A binder for this site on 50S ribosomal protein L18 from Auxenochlorella protothecoides has a mixed chemical problem to solve. The surface is largely β-strand, with aromatic rings and small aliphatic side chains lying among polar groups, and charged residues nearby. The binder, a nanobody, must cover the nonpolar patches without burying polar atoms that have no partner. All structures and outcomes described here are computed, and none is measured.

Target sequence: MAGLQKVRPYQLQLFFSNKYAYAQIWKVSGDKHTVAAAASTIEKGLQEGLESTSDKGACARVAQTLAERAQAAGIDTVSWQRKPRQRFHGKVAALVTGLKEAGIKMM

Starting nanobody: QVQLQESGGGLVQPGGSLRLSCAASGSISDIDNVGWYRQAPGKQREPVAISFGSSITMYAEPVKGRFTISRDNAQNKVYLQMNSLKPEDTAVYYCWLLDIRRFPESWGQGTQVTVSS

Numbering runs sequentially along each chain and follows no antibody scheme. Substitutions are always in the nanobody, and each mutant is compared with the parent sequence, the best design up to that point.

## Mutant 1: L98R

L98, in CDR3, rests against the target's F15 and Y22. In the L98R variant, predicted recognition of the target is far poorer. No reliable complex emerges, plausibly because a long, charged side chain is costly to bury between these rings. The parent sequence stays.

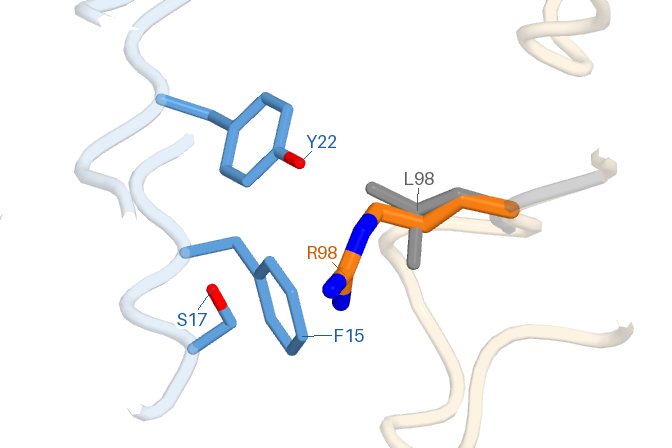
L98R laid onto the parent's pose near target F15, S17 and Y22, with the old side chain gray, the new one orange and target residues blue. The close-ups each come from a single predicted structure, whose polar contacts are dashed; only those that persist from model to model count as bonds in the text.

## Mutant 2: I50F and L98F

I50, in CDR2, touches target I42, while L98 spans F15 and Y22. On this prediction, I50F with L98F would make binding much weaker. F50 still meets I42, but F98 keeps only F15. The rigid rings may fit less well than the aliphatic chains, though either could be responsible. Neither is kept.

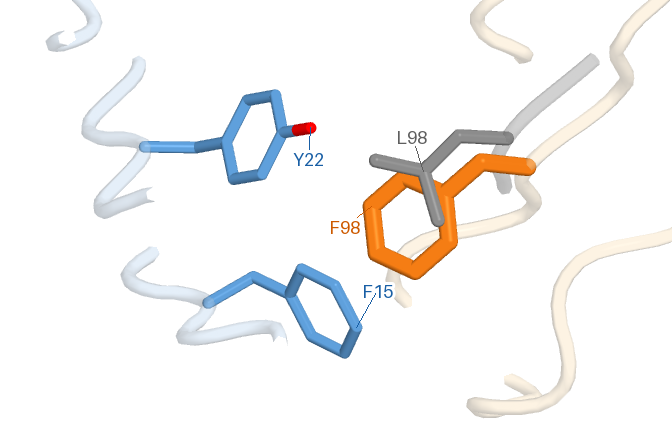
L98F with target F15 and Y22.

## Mutant 3: G53M and S55D

In CDR2, G53 grazes target V35, and S55 hydrogen-bonds to that residue's backbone. With G53M and S55D, the binder's predicted hold is far looser, and the pair is dropped. The model finds no dependable placement. Methionine may crowd the strand, or aspartate may be a poor replacement for a hydroxyl that can donate a hydrogen bond.

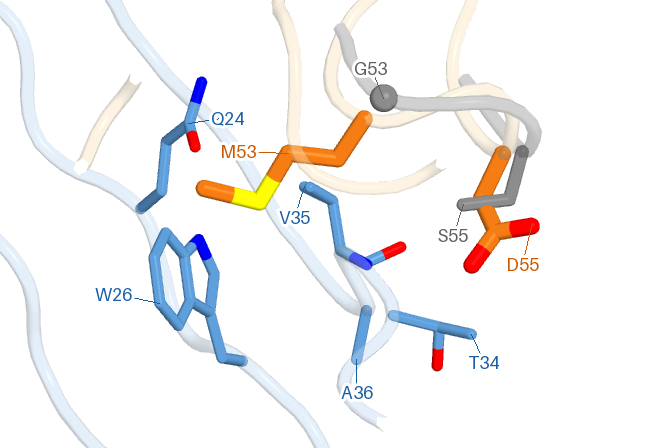
G53M and S55D laid onto the parent's pose, with target Q24, W26, T34, V35 and A36.

## Mutant 4: F52L

F52, in CDR2, lies against target A38 and I42. In the F52L variant, predicted recognition is essentially intact. L52 reaches Y22, S40, I42 and E43, but nanobody S55 loses its hydrogen bond and I56 shifts from target V35 and A37 to A38. Gains and losses appear to cancel, and the parent sequence is unchanged.

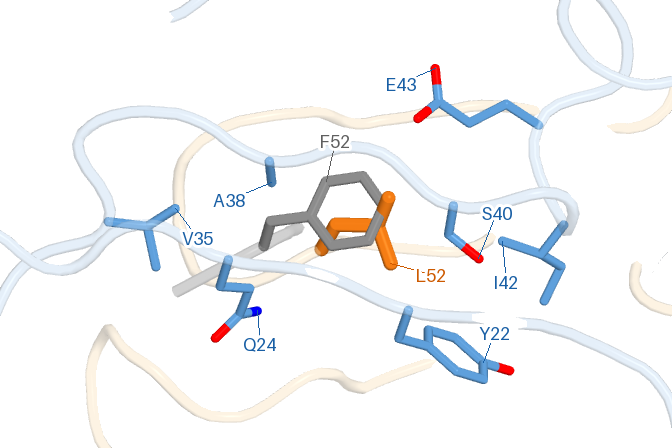
F52L with target Y22, Q24, V35, A38, S40, I42 and E43.

## Mutant 5: M58K and F103A

M58, in CDR2, touches target E43, and F103, in CDR3, touches target F15. On this prediction, M58K with F103A would make binding stronger. K58 stays against E43, A103 only brushes F15, and nanobody F52 adds target S40. Lysine may suit the acidic neighbor, although no salt bridge appears and the target's positive R69 is close. Removing the ring may instead relieve crowding. The two effects cannot be separated, and both substitutions enter the parent sequence.

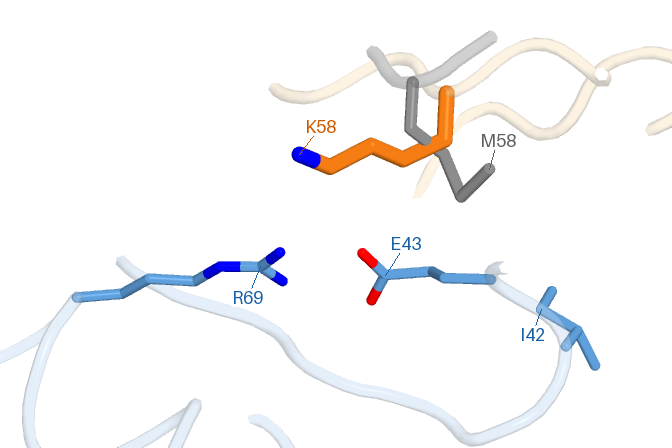
M58K with target I42, E43 and R69.

## Mutant 6: N33E and F52Y

N33, in CDR1, hydrogen-bonds to target Q24, and F52 now covers A38, S40 and I42. The change to N33E and F52Y leaves the predicted hold much looser. The complex cannot be modelled with confidence, perhaps because a new charge or hydroxyl lacks a partner. Both are discarded.

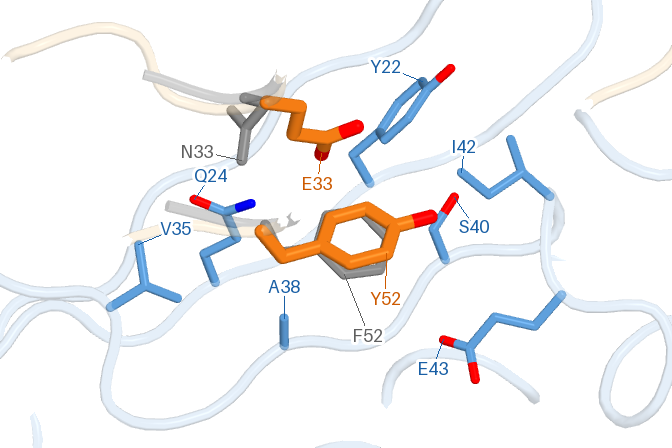
F52Y and N33E laid onto the parent's pose, with target Y22, Q24, V35, A38, S40, I42 and E43.

## Mutant 7: F52L

F52L again replaces the ring over target A38, S40 and I42, now alongside K58 and A103. Predicted recognition is poorer, so F52 stays. L52 touches Y22, A39, S40 and E43 but leaves I42. The backbone of nanobody I31 gains a hydrogen bond to target Q24, while framework Q44 loses one to target K19. These trades do not clearly explain the decline, but the effect of leucine evidently depends on its background.

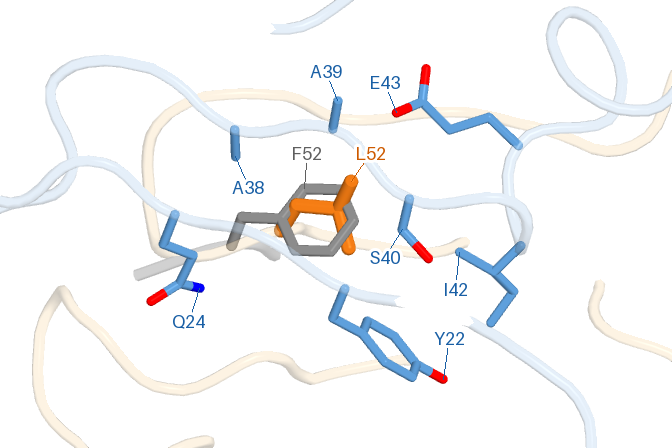
F52L with target Y22, Q24, A38, A39, S40, I42 and E43.

## Mutant 8: I31M

I31, in CDR1, sits against target W26, H33 and T34. On this prediction, I31M would make binding about the same. M31 keeps these neighbors and adds V35, while nanobody K58 slips off target E43. The site seems to accommodate a flexible chain without rewarding it, and I31 stays.

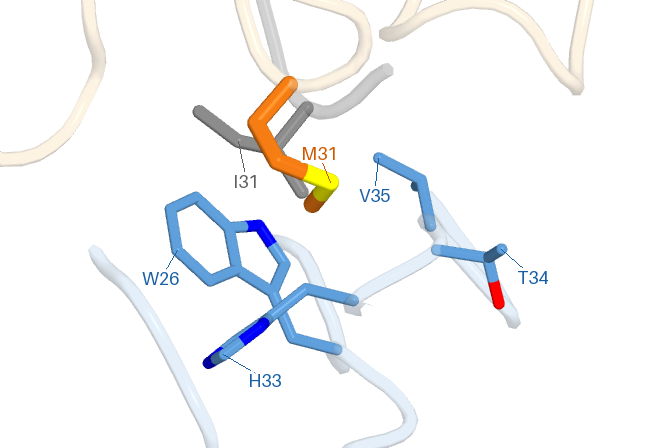
I31M with target W26, H33, T34 and V35.

## Mutant 9: F52I

F52I puts a β-branched residue where the ring meets target A38, S40 and I42. The predicted hold becomes far looser. I52 contacts Q24, V35 and A38, giving up S40 and I42, and nanobody I31 loses target T34. Since isomeric leucine does less harm, shape probably matters here as well as hydrophobicity. F52 is retained.

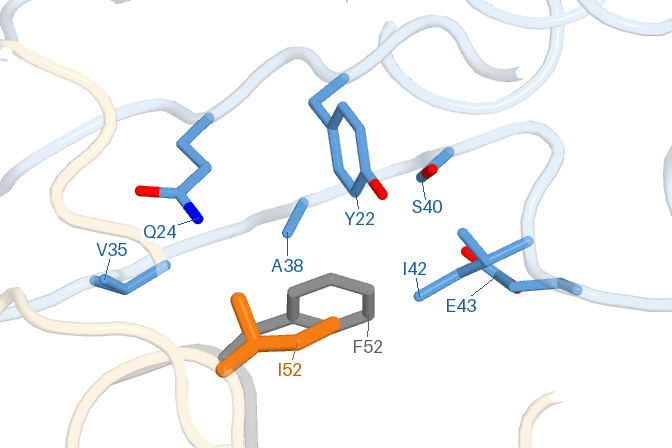
F52I with target Y22, Q24, V35, A38, S40, I42 and E43.

## Mutant 10: I31F and I100V

I31 touches target W26, H33 and T34. I100, in CDR3, spans target Q13, L14, F15, Q24 and W26, and its backbone hydrogen-bonds to K83. In the I31F and I100V variant, predicted recognition is much poorer. F31 keeps the same neighbors, but V100 retains only F15 and W26. Lost reach at position 100 is a likely cause, though the ring at 31 may contribute. Neither is kept.

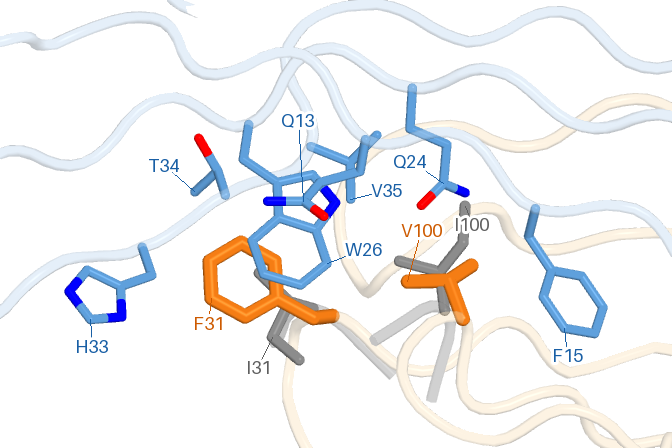
I100V and I31F with target Q13, F15, Q24, W26, H33, T34 and V35.

## Mutant 11: N33D and F52N

N33 bonds to target Q24, and F52 covers A38, S40 and I42. On this prediction, N33D with F52N would make binding far weaker. No credible pose is found. Aspartate lacks the amide's hydrogen-bond donor, and asparagine offers little nonpolar surface, so either could disrupt the site. The parent sequence stands.

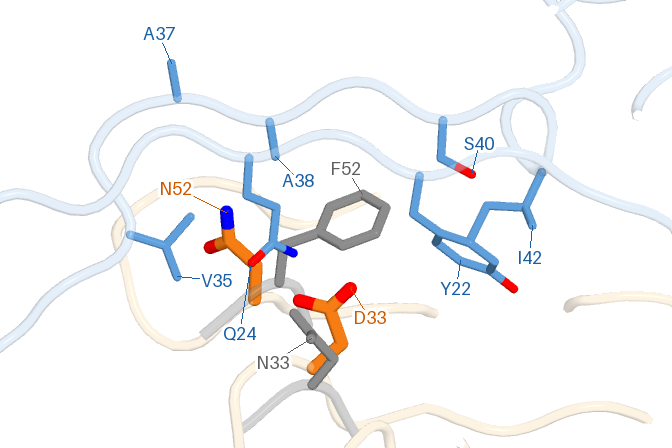
F52N and N33D laid onto the parent's pose, with target Y22, Q24, V35, A37, A38, S40 and I42.

## Mutant 12: I31G and N33Q

These substitutions alter the CDR1 residues that meet target W26, H33 and T34 (I31) and Q24 (N33). With I31G and N33Q, the predicted hold is much looser, and the pair is dropped. The binder's position becomes uncertain. Glycine removes a packing side chain, while glutamine may carry the amide too far for its partner.

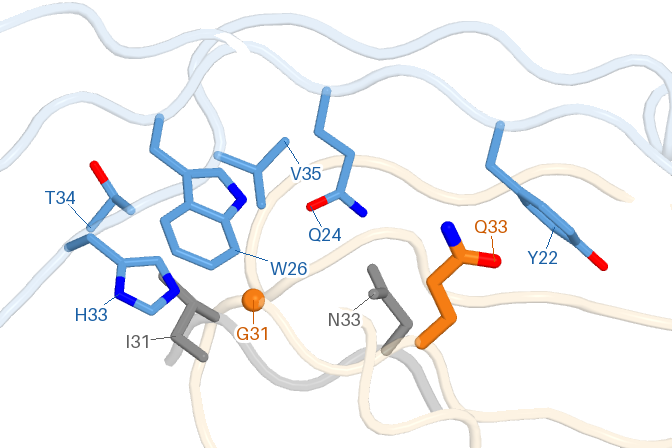
I31G and N33Q with target Y22, Q24, W26, H33, T34 and V35.

## Mutant 13: S55I

The hydroxyl of S55 bonds to the backbone of target V35. In the S55I variant, predicted recognition is poorer. I55 leans on T34 and nanobody I56 gains target A36, but these contacts apparently fail to repay the lost hydrogen bond or the added bulk. S55 stays.

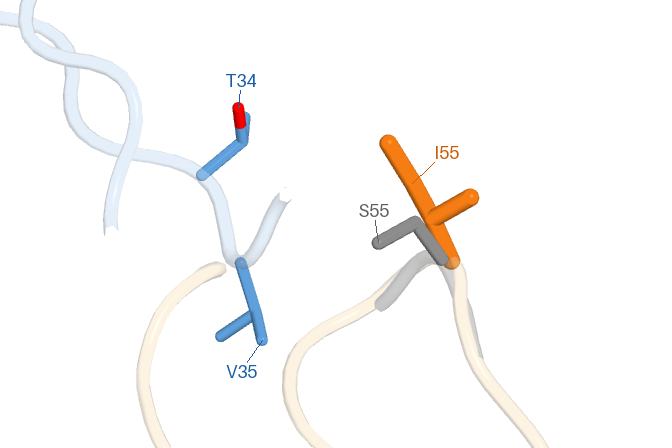
S55I with target T34 and V35.

## Mutant 14: I31T

I31T places a smaller, hydroxyl-bearing residue where isoleucine meets target W26, H33 and T34. On this prediction, it would make binding stronger. T31 keeps those contacts and adds V35. Methionine also reaches V35 without benefit, so the gain more likely reflects a compact, partly polar side chain suiting the polar H33 and T34. T31 joins the parent sequence.

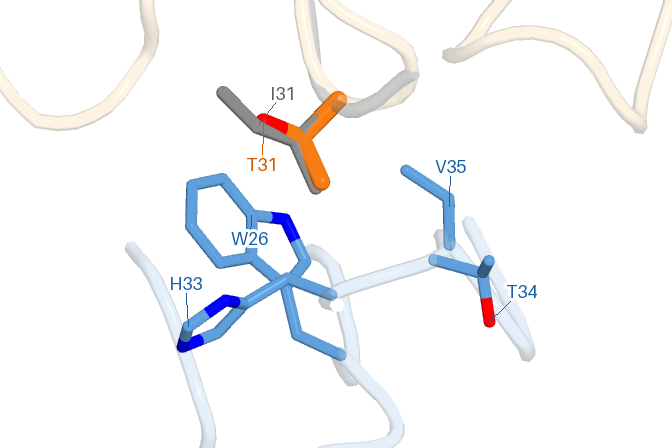
I31T with target W26, H33, T34 and V35.

## Mutant 15: D30R and T31G

In CDR1, D30 skims target H33 and V35, while T31 engages W26, H33, T34 and V35. With D30R and T31G, the predicted hold is far looser. R30 only grazes T34, G31 only grazes H33, and nanobody F52 yields target I42 to framework Y37. Emptying position 31 probably costs packing, although the charge reversal may also matter. Both are discarded.

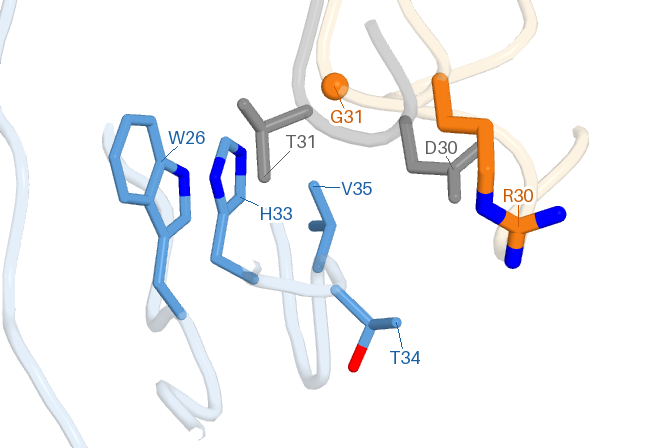
T31G and D30R with target W26, H33, T34 and V35.

## Mutant 16: F52L and A103G

F52 covers target A38, S40 and I42, and in the current parent A103 rests on target F15. In the F52L and A103G variant, predicted recognition is better. L52 meets Y22, A39, S40 and E43, and G103 scarcely reaches F15. The T31 backbone gains a hydrogen bond to target Q24, and I56 moves from V35 to R69. S55 keeps only a packing contact with V35, and Q44 loses its bond to K19.

Because F52L alone brings no gain in earlier backgrounds, it may need T31 or G103 for the binder to settle favorably. Neither substitution can be credited separately, and both are carried forward.

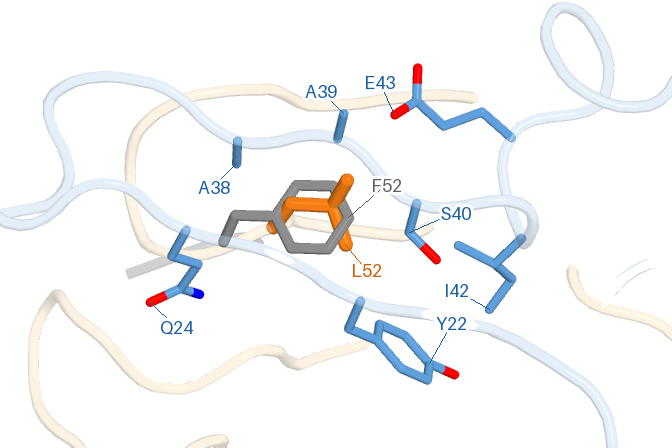
F52L with target Y22, Q24, A38, A39, S40, I42 and E43.

## Mutant 17: T31N and I50L

T31 contacts target W26, H33, T34 and V35 and bonds through its backbone to Q24, while I50 touches I42. On this prediction, T31N with I50L would make binding much weaker. N31 keeps only W26 and H33. L50 still meets I42, but L52 loses A39, S40 and E43. Although Q44 and S55 regain their hydrogen bonds, altered branching at either site may unseat the packing. Neither is kept.

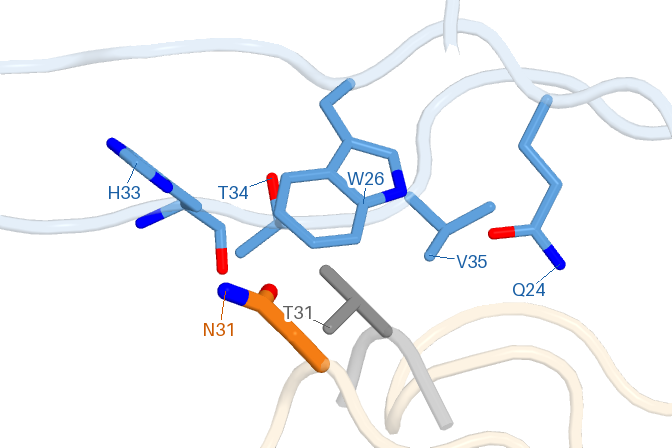
T31N with target Q24, W26, H33, T34 and V35.

## Mutant 18: T31G and L52I

T31 engages target Q24, W26 and H33 through V35, and L52 meets Y22, A39, S40 and E43. The change to T31G and L52I leaves the predicted hold far looser. G31 makes only faint contacts, I52 again turns toward Q24, V35 and A38, and K58 loses E43. Both missing packing and misplaced branching may contribute, and the parent sequence stays.

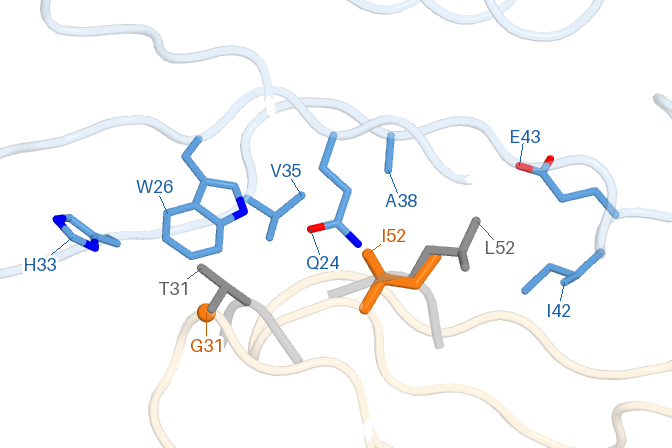
L52I and T31G with target Q24, W26, H33, V35, A38, I42 and E43.

## Mutant 19: G103L

G103 lies at the fringe of target F15. In the G103L variant, predicted recognition is much poorer. L103 presses against F15, but L52 loses A39 and S40, and S55 loses V35. Bulk in CDR3 may tilt the binder at CDR2's expense, consistent with the gains that accompany shrinking this residue. G103 stays.

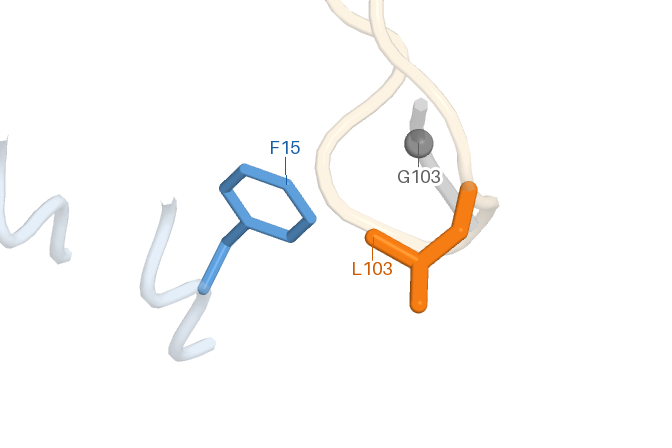
G103L with target F15.

## The resulting design

The best design is mutant 16, which carries I31T, F52L, M58K and F103G relative to the start. It is predicted to bind far better than the starting nanobody, and its interface is modelled with confidence.

Final nanobody: QVQLQESGGGLVQPGGSLRLSCAASGSISDTDNVGWYRQAPGKQREPVAISLGSSITKYAEPVKGRFTISRDNAQNKVYLQMNSLKPEDTAVYYCWLLDIRRGPESWGQGTQVTVSS

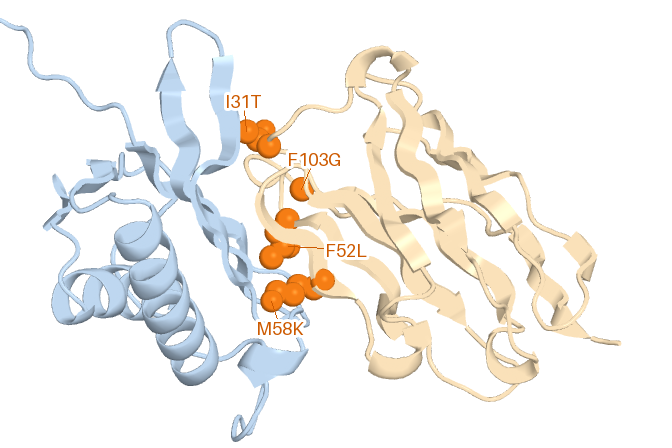
The whole final complex, with the target pale blue, the binder pale orange and side chains that differ from the start as orange spheres.

The predictions favor nonpolar cover for the target's F15, Y22 and W26, supplied in CDR3 by W96, L98, I100 and R101. In CDR1, they favor a compact threonine at 31 against W26 and H33 through V35, with asparagine at 33 bonding to Q24. In CDR2, they favor isoleucine at 50 beside I42, a small serine at 55 beside V35, and lysine at 58 beside E43. Leucine at 52 is favored only in the background containing T31 and G103, and position 103 does best with little or no side chain.

The clearest substitutions to avoid, each predicted to weaken binding on its own, are arginine at 98, isoleucine at 52 or 55, and leucine at 103. Glycine at 31, replacement of N33, shortening of I100 and polar residues at 52 are also disfavored, though only in combinations. On this surface, the predictions favor side chains that fit without displacing their neighbors over those that merely add contact.